Interviewer: The target is a DUF2508 domain-containing protein from Bacillaceae: MGFLTNRKKQQYEQALLDDIYRLQSEWIQVKTVMERSLEPSVEGEHQLKVAEIKYFFLLKEARRLHLNARQK

The starting antibody Fv, numbered sequentially along each chain: VH: QVQLQQSGPELVRPGVSVKISCKGSGYTFTGYFMHWVKQSHAESLEWIGVIDADDGYANYNQKFKDKATMTVDISSSTAYLELARLTSEDSAIYYCAREMPPFPALAYWGQGTLVTVSS VL: DIVMTQTPKFLLVSAGDKVTITCKASQSIRNQLTWYQQKPGQSPKLLIYYNSNRYAGVPDRFTGSGYGTDFTFTISTVQAEDLAVYFCQQSDIYPFTFGGGTKVEIK

Co-folded model of the target and the binder:
Amino acid sequence: MGFLTNRKKQQYEQALLDDIYRLQSEWIQVKTVMERSLEPSVEGEHQLKVAEIKYFFLLKEARRLHLNARQK
Amino acid sequence: QVQLQQSGPELVRPGVSVKISCKGSGYTFTGYFMHWVKQSHAESLEWIGVIDADDGYANYNQKFKDKATMTVDISSSTAYLELARLTSEDSAIYYCAREMPPFPALAYWGQGTLVTVSS
Amino acid sequence: DIVMTQTPKFLLVSAGDKVTITCKASQSIRNQLTWYQQKPGQSPKLLIYYNSNRYAGVPDRFTGSGYGTDFTFTISTVQAEDLAVYFCQQSDIYPFTFGGGTKVEIK
């Protein structure tokens, strides 16, 4: 991922942030469903773990591009 | 259970450097990002930056880039904050804090290290 | 830098009162807002993350709401152990920035 135009780089960076934000929202949705359940589900726990793993990889990439939060 | 244990208080003269440690336990140290926060007084918190405990890659608040150096030692599960050429404005409590993935919210904090710069 | 304007700076209240604290961001931070509590002599503690989600073990009397630039933190029925300084923090735009804090004292 060496050479992008400024426009393409900005589009890539925004898509990466959007993916992180989507995973955060999905994590909350799963956690909320699990907290309302009388019995915690194995599928719910797996979904949370998968989301956390995806965030770890995405957060590393974002931090290296200085994108954990948008820069001015 | 996650614990962050910081080194003890420092009383130093102006112009000296100090290195604060933060040992993480109860979790996989390399799997999380570590933050450093300065508290100058009861109502003043400032974010210094964040470091990836896996490889030492760091992002600094521009305000602190010439003052602070963050490092990690994976073998001892310890993060470090070095503060250079201390002045009275550097007198503060310094905290390490760990994120709660998938959010950059700081769920775990060290007990703080008081740095006092005296003339 | 995003300026987080936190009001009020100080509240003196009775046990059982409702406490309301606001944070206003100088530009949109969407829902990337966190609330911390710092009791005297202690480190900050996470209360609310992602704008409105209570951290594990945080009592129901603590709530957060808002989006964009205007955020509200509420203690519905304040208790003596809630004596603390409360801080908001944004994590949408580097550098992460904190509000100026609200000191809550109980009569």

Designer: The structures and binding outcomes here are all computed predictions, not measurements.

Interviewer: What does heavy-chain Pro102 to Phe do in CDR-H3?

Designer: Predicted affinity decreases. The proline lies against target Trp27 and Tyr55, and its backbone hydrogen-bonds to Gln24. The variant cannot be placed reliably, so I can only infer that the bulkier ring fits poorly or the loop needs proline's rigidity.

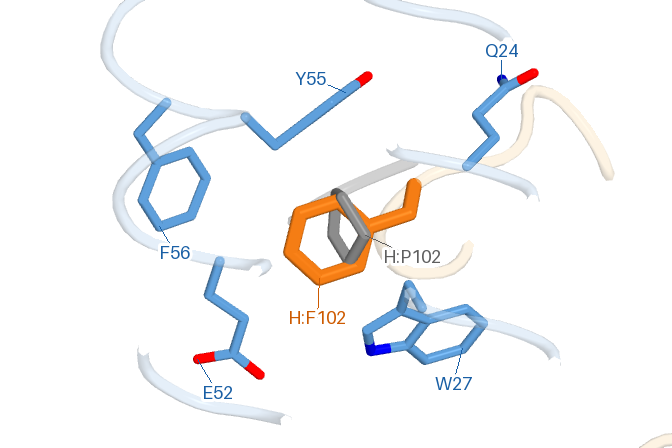
Heavy-chain Pro102 to Phe near target Gln24, Trp27 and Tyr55, with the old side chain gray, the new one orange and target residues blue. These views use one predicted model apiece and draw its polar contacts as dashes; the description keeps to bonds found in a majority of the models.

Interviewer: And light-chain Ile93 to Leu, in CDR-L3?

Designer: Predicted affinity is about level. Isoleucine rests on target Arg70, while leucine also reaches Gln71 and Lys72, and the backbone of light-chain Ser28 gains a hydrogen bond to Arg70. Extra contact with this polar tail seems worth little.

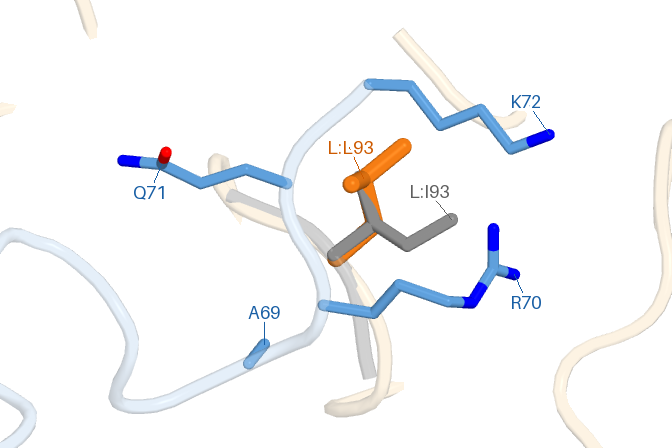
Light-chain Ile93 to Leu beside target Arg70, Gln71 and Lys72.

Interviewer: What about its neighbor, light-chain Asp92 to Asn?

Designer: That is predicted to be harmless. The neutral amide gives up a salt bridge to target Arg70 but keeps the hydrogen bonds to Tyr21 and the Arg70 backbone. The charge appears dispensable.

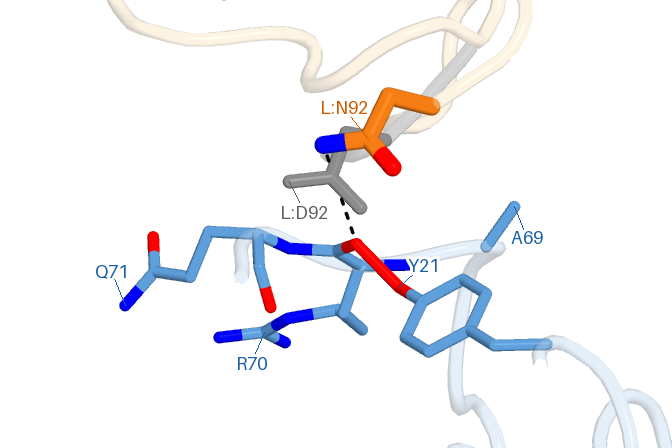
Light-chain Asp92 to Asn with target Tyr21 and Arg70.

Interviewer: How does heavy-chain Tyr32 to Trp fare in CDR-H1?

Designer: It is comparable by the score. Either ring only grazes target Phe56, so the larger one finds no real additional contact.

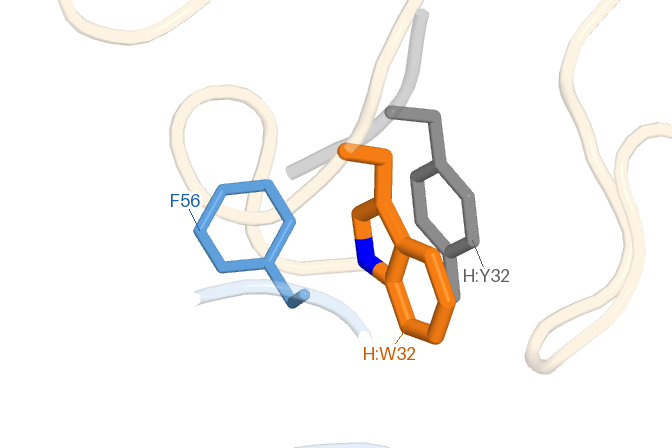
Heavy-chain Tyr32 to Trp near target Phe56.

Interviewer: And heavy-chain Phe33 to Ile, in the same loop?

Designer: Predicted binding hardly changes. Phenylalanine covers target Leu59, Lys60 and Arg63, whereas isoleucine meets Phe56 and Leu59, and heavy-chain Tyr57 picks up Arg63. A smaller hydrophobic residue apparently suffices, but the starting design remains the incumbent.

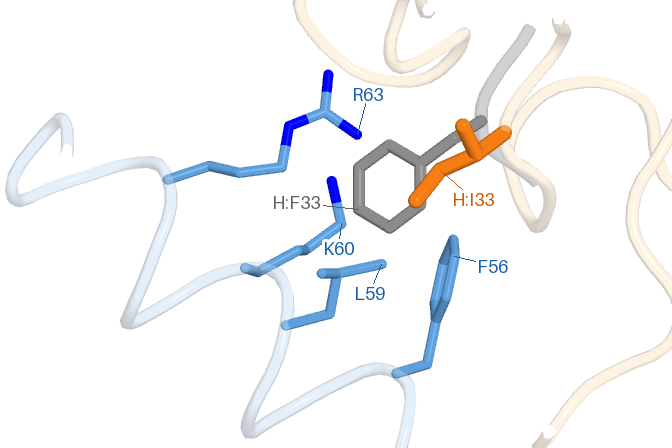
Heavy-chain Phe33 to Ile among target Phe56, Leu59, Lys60 and Arg63.

Interviewer: What happens with light-chain Tyr50 to Arg, in CDR-L2?

Designer: It is predicted to bind far more weakly. Tyrosine lies across target Gln24, Ser25 and Ile28, and the variant has no dependable placement. A flexible, charged chain is plausibly a poor substitute for a flat ring on this uncharged patch.

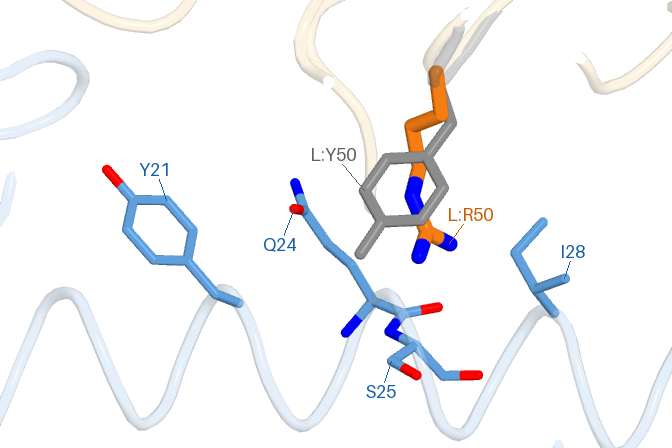
Light-chain Tyr50 to Arg, laid onto the earlier design's pose, with target Gln24, Ser25 and Ile28.

Interviewer: What about heavy-chain Glu99 to Tyr, in CDR-H3?

Designer: Predicted affinity increases, and this variant becomes the incumbent. Glutamate's salt bridge to target Arg63 gives way to a ring against Tyr55 and Leu59, while heavy-chain Tyr57 settles against Arg63. These largely nonpolar surroundings probably suit a neutral ring better than a carboxylate, which is costly to strip of water.

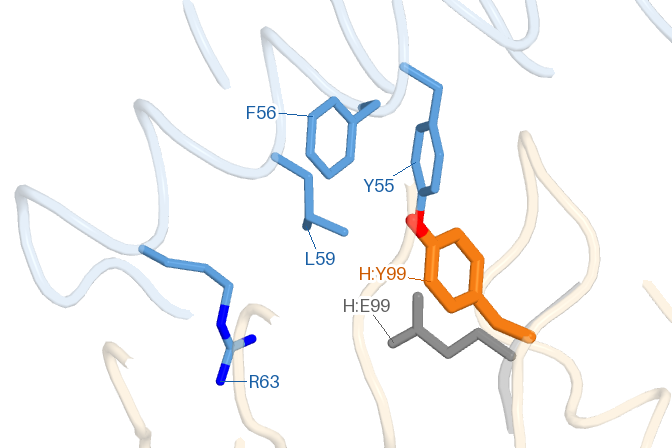
Heavy-chain Glu99 to Tyr with target Tyr55, Leu59 and Arg63.

Interviewer: From there, what does heavy-chain Tyr99 to Phe do?

Designer: It gives a poorer predicted binder. Phenylalanine keeps target Tyr55 and Leu59 and adds Phe56, but heavy-chain Asp55 loses a salt bridge to Lys60. A polar group on the ring may matter, though the contacts show no hydrogen bond for tyrosine's hydroxyl. Tyr99 stays.

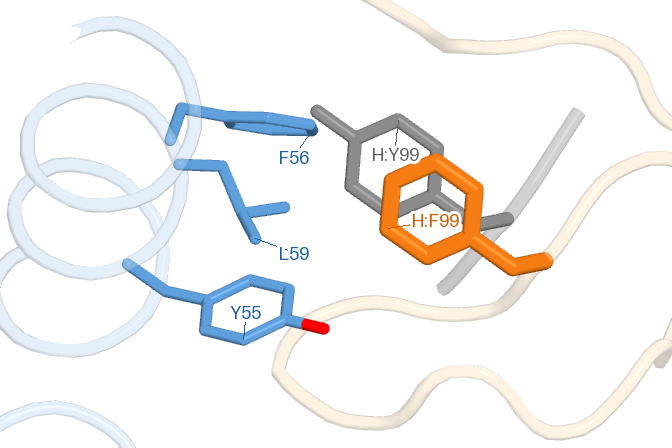
Heavy-chain Tyr99 to Phe against target Tyr55, Phe56 and Leu59.

Interviewer: And heavy-chain Pro101 to Val, further along that loop?

Designer: That is predicted to be harmful. Both residues touch target Glu52 and Tyr55, and light-chain Tyr49 even regains contact with Ile28, so the contacts do not explain it. Proline may help by holding the loop in shape.

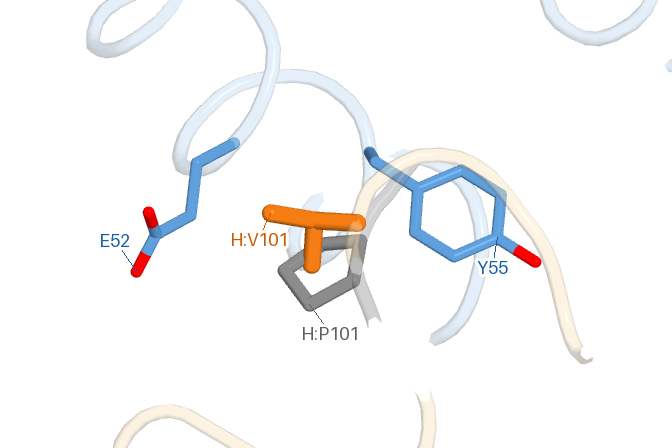
Heavy-chain Pro101 to Val beside target Glu52 and Tyr55.

Interviewer: How does heavy-chain Asp52 to Glu fare in CDR-H2?

Designer: It is predicted to bind more tightly. Aspartate forms a salt bridge with target Lys60, and glutamate keeps it while also reaching Arg63. The extra methylene likely carries the charge further into this basic cluster. The new incumbent has heavy-chain Glu52 and Tyr99.

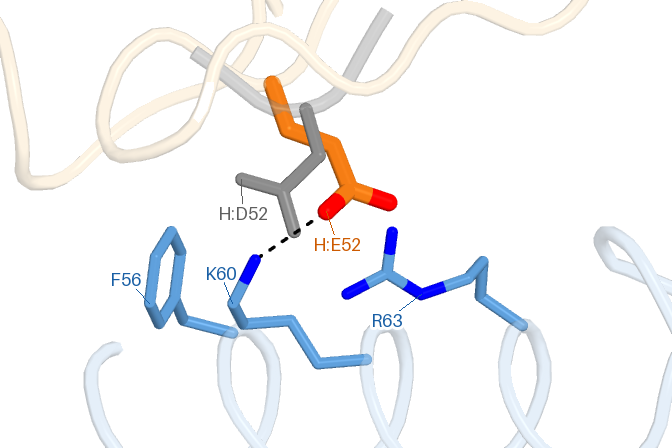
Heavy-chain Asp52 to Glu with target Lys60 and Arg63.

Interviewer: What does light-chain Ile93 to Thr do on that background?

Designer: Predicted affinity stays much the same. Isoleucine's contact with target Arg70 disappears, and threonine finds no lasting partner. Light-chain Ser28 also loses its hydrogen bond to Arg70, again suggesting that the tail contributes little.

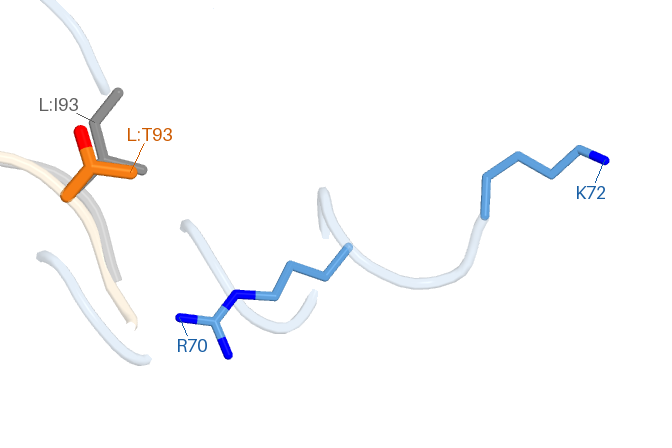
Light-chain Ile93 to Thr near target Arg70 and Lys72.

Interviewer: And light-chain Tyr94 to Leu, also in CDR-L3?

Designer: It is an equivalent predicted binder. Tyrosine sits against target Asn68 and Ala69, while leucine meets Arg63 and hydrogen-bonds to Asn68 through its backbone. Heavy-chain Glu52 and Asp55 switch their salt bridges from Arg63 to Arg64, so these arginines may be interchangeable partners.

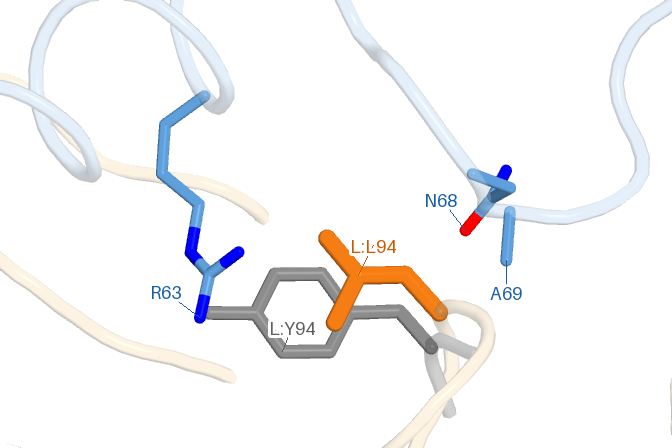
Light-chain Tyr94 to Leu with target Arg63, Asn68 and Ala69.

Interviewer: What about light-chain Tyr94 to Met?

Designer: That is predicted to be harmless too. Methionine leaves target Ala69 and only brushes Asn68, so the ring does not appear essential in this arrangement. The incumbent keeps its tyrosine.

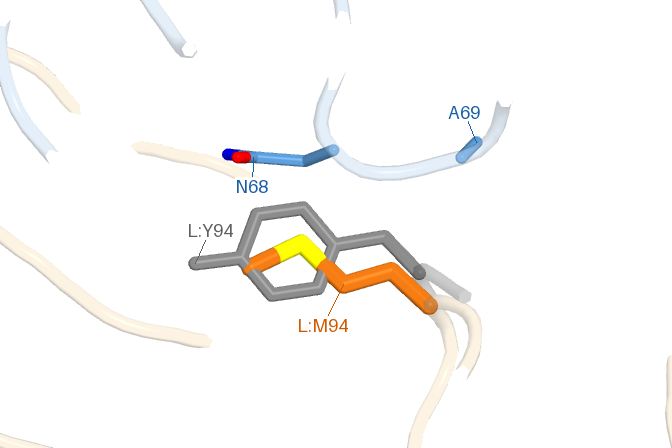
Light-chain Tyr94 to Met near target Asn68 and Ala69.

Interviewer: How does light-chain Tyr50 to His compare?

Designer: It is about even by the score. Histidine preserves the contacts with target Gln24 and Ile28, although light-chain Gln32 loses its hydrogen bond to Gln24. Set beside the arginine result, this suggests that the site prefers a flat, mostly uncharged ring.

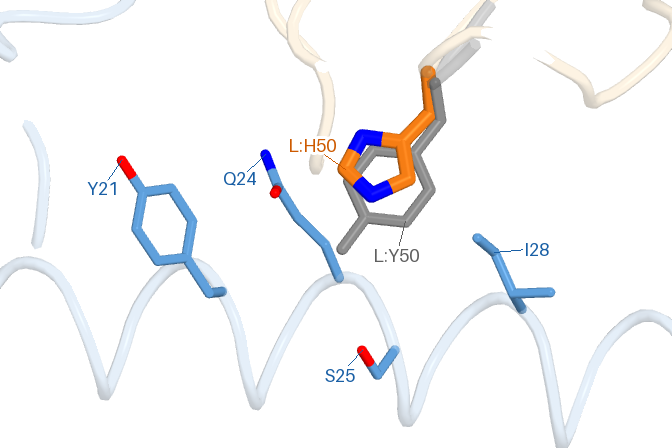
Light-chain Tyr50 to His against target Gln24 and Ile28.

Interviewer: And light-chain Ile93 to Gln?

Designer: Predicted binding is essentially unchanged. Glutamine leaves target Arg70 and just skims Asn68. With leucine, threonine and glutamine all tolerated, the position looks undemanding in this incumbent.

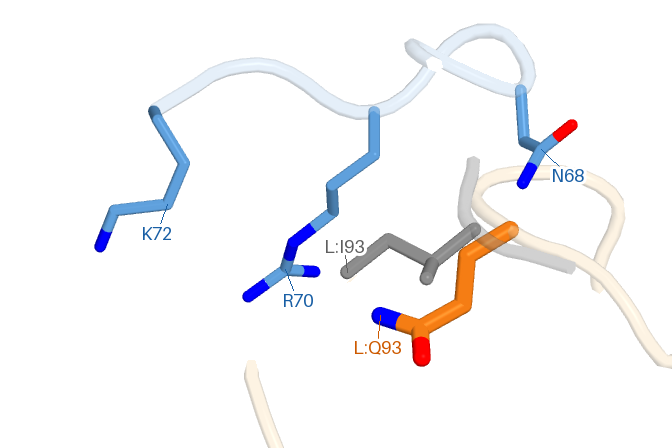
Light-chain Ile93 to Gln near target Asn68 and Arg70.

Interviewer: What does heavy-chain Tyr99 to His do?

Designer: Predicted affinity holds steady. Tyrosine rests on target Tyr55, which histidine scarcely reaches, so close packing cannot be the whole story. Both rings carry a polar group that phenylalanine lacks, a possible explanation, although phenylalanine was compared before heavy-chain Glu52 arrived.

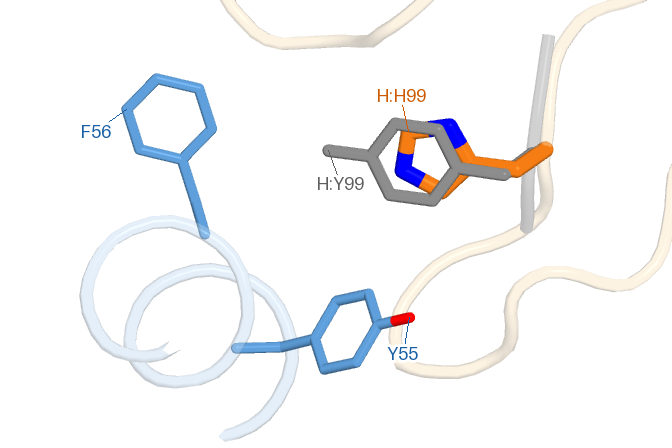
Heavy-chain Tyr99 to His near target Tyr55 and Phe56.

Interviewer: What about light-chain Pro95 to Trp, in CDR-L3?

Designer: The variant is superior by the score and becomes the incumbent. Neither residue makes lasting contact with the target, so the effect looks indirect, perhaps through a reshaped loop. Heavy-chain Phe33 gains contact with target Arg63, and heavy-chain Glu52 and Asp55 gain salt bridges to Arg64, though Asp55 and Tyr57 on that chain let go of Arg63.

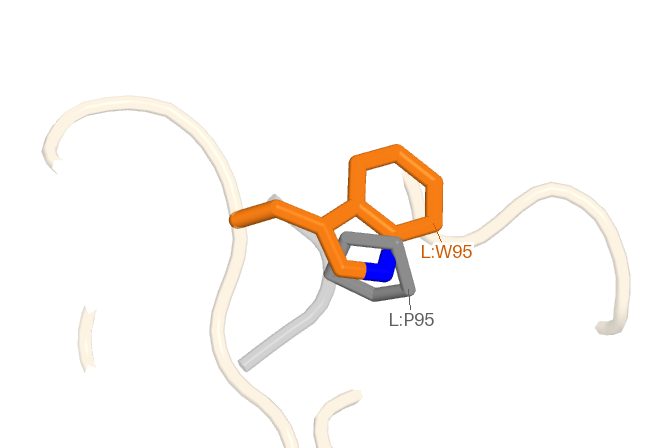
Light-chain Pro95 to Trp, with no target residue close enough to be drawn.

Interviewer: And light-chain Asn53 to Ser, in CDR-L2?

Designer: It is a similar predicted binder, and the mutation is not kept. Asparagine leans on target Ile28, which the shorter serine hardly reaches, while light-chain Tyr94 gains a hydrogen bond to the backbone of target Ala62. The Ile28 contact from this position seems minor.

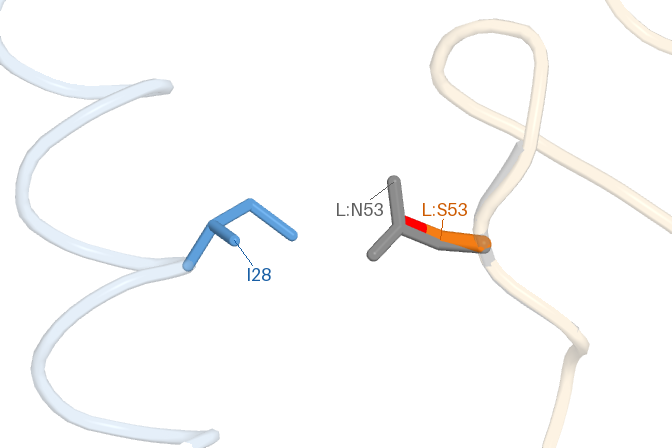
Light-chain Asn53 to Ser beside target Ile28.

Interviewer: Which design comes out best overall?

Designer: The one with heavy-chain Glu99 to Tyr, heavy-chain Asp52 to Glu and light-chain Pro95 to Trp. It is predicted to bind far more tightly than the start, with a confidently modelled interface.

Its sequence is: VH: QVQLQQSGPELVRPGVSVKISCKGSGYTFTGYFMHWVKQSHAESLEWIGVIEADDGYANYNQKFKDKATMTVDISSSTAYLELARLTSEDSAIYYCARYMPPFPALAYWGQGTLVTVSS VL: DIVMTQTPKFLLVSAGDKVTITCKASQSIRNQLTWYQQKPGQSPKLLIYYNSNRYAGVPDRFTGSGYGTDFTFTISTVQAEDLAVYFCQQSDIYWFTFGGGTKVEIK

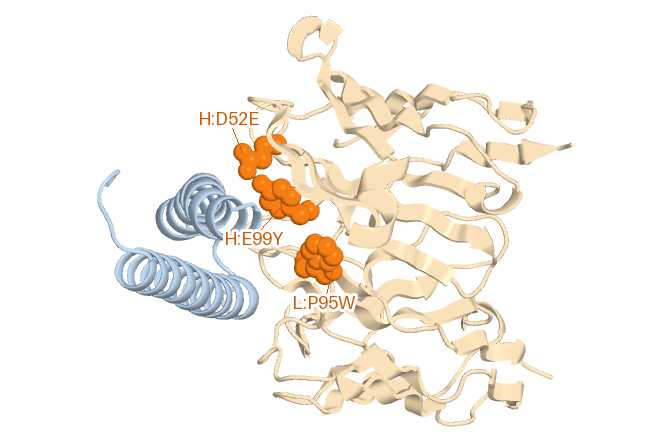
The whole final complex, with the target pale blue, the binder pale orange and the side chains that differ from the start as orange spheres.

Interviewer: So what does this target want from a binder?

Designer: The predictions favor acidic side chains facing target Lys60, Arg63 and Arg64. Heavy-chain Glu52, Asp54 and Asp55 supply them, with the longer glutamate preferred at 52. Nearby, heavy-chain position 33 accepts Phe or Ile against target Leu59.

They also favor rings over the helical surface formed by target Gln24, Trp27, Ile28 and Tyr55. That means heavy-chain Pro101, Pro102 and Phe103, with a polar ring, Tyr or His, at heavy-chain 99 and light-chain 50.

Light-chain Trp95 is favored without touching the target. In the final model, light-chain Ile93 has left the Arg70 tail for target Leu17, Ile20 and Leu59, and light-chain Tyr94 hydrogen-bonds to Glu13 and meets Leu17, Ala62, Arg63 and His66. Their earlier tolerance of mutation may not carry over to this arrangement.

The predictions argue against Arg at light-chain 50, Glu or Phe at heavy-chain 99, and replacing the prolines with Val at heavy-chain 101 or Phe at 102. They offer little reward for extra contacts with the target's tail.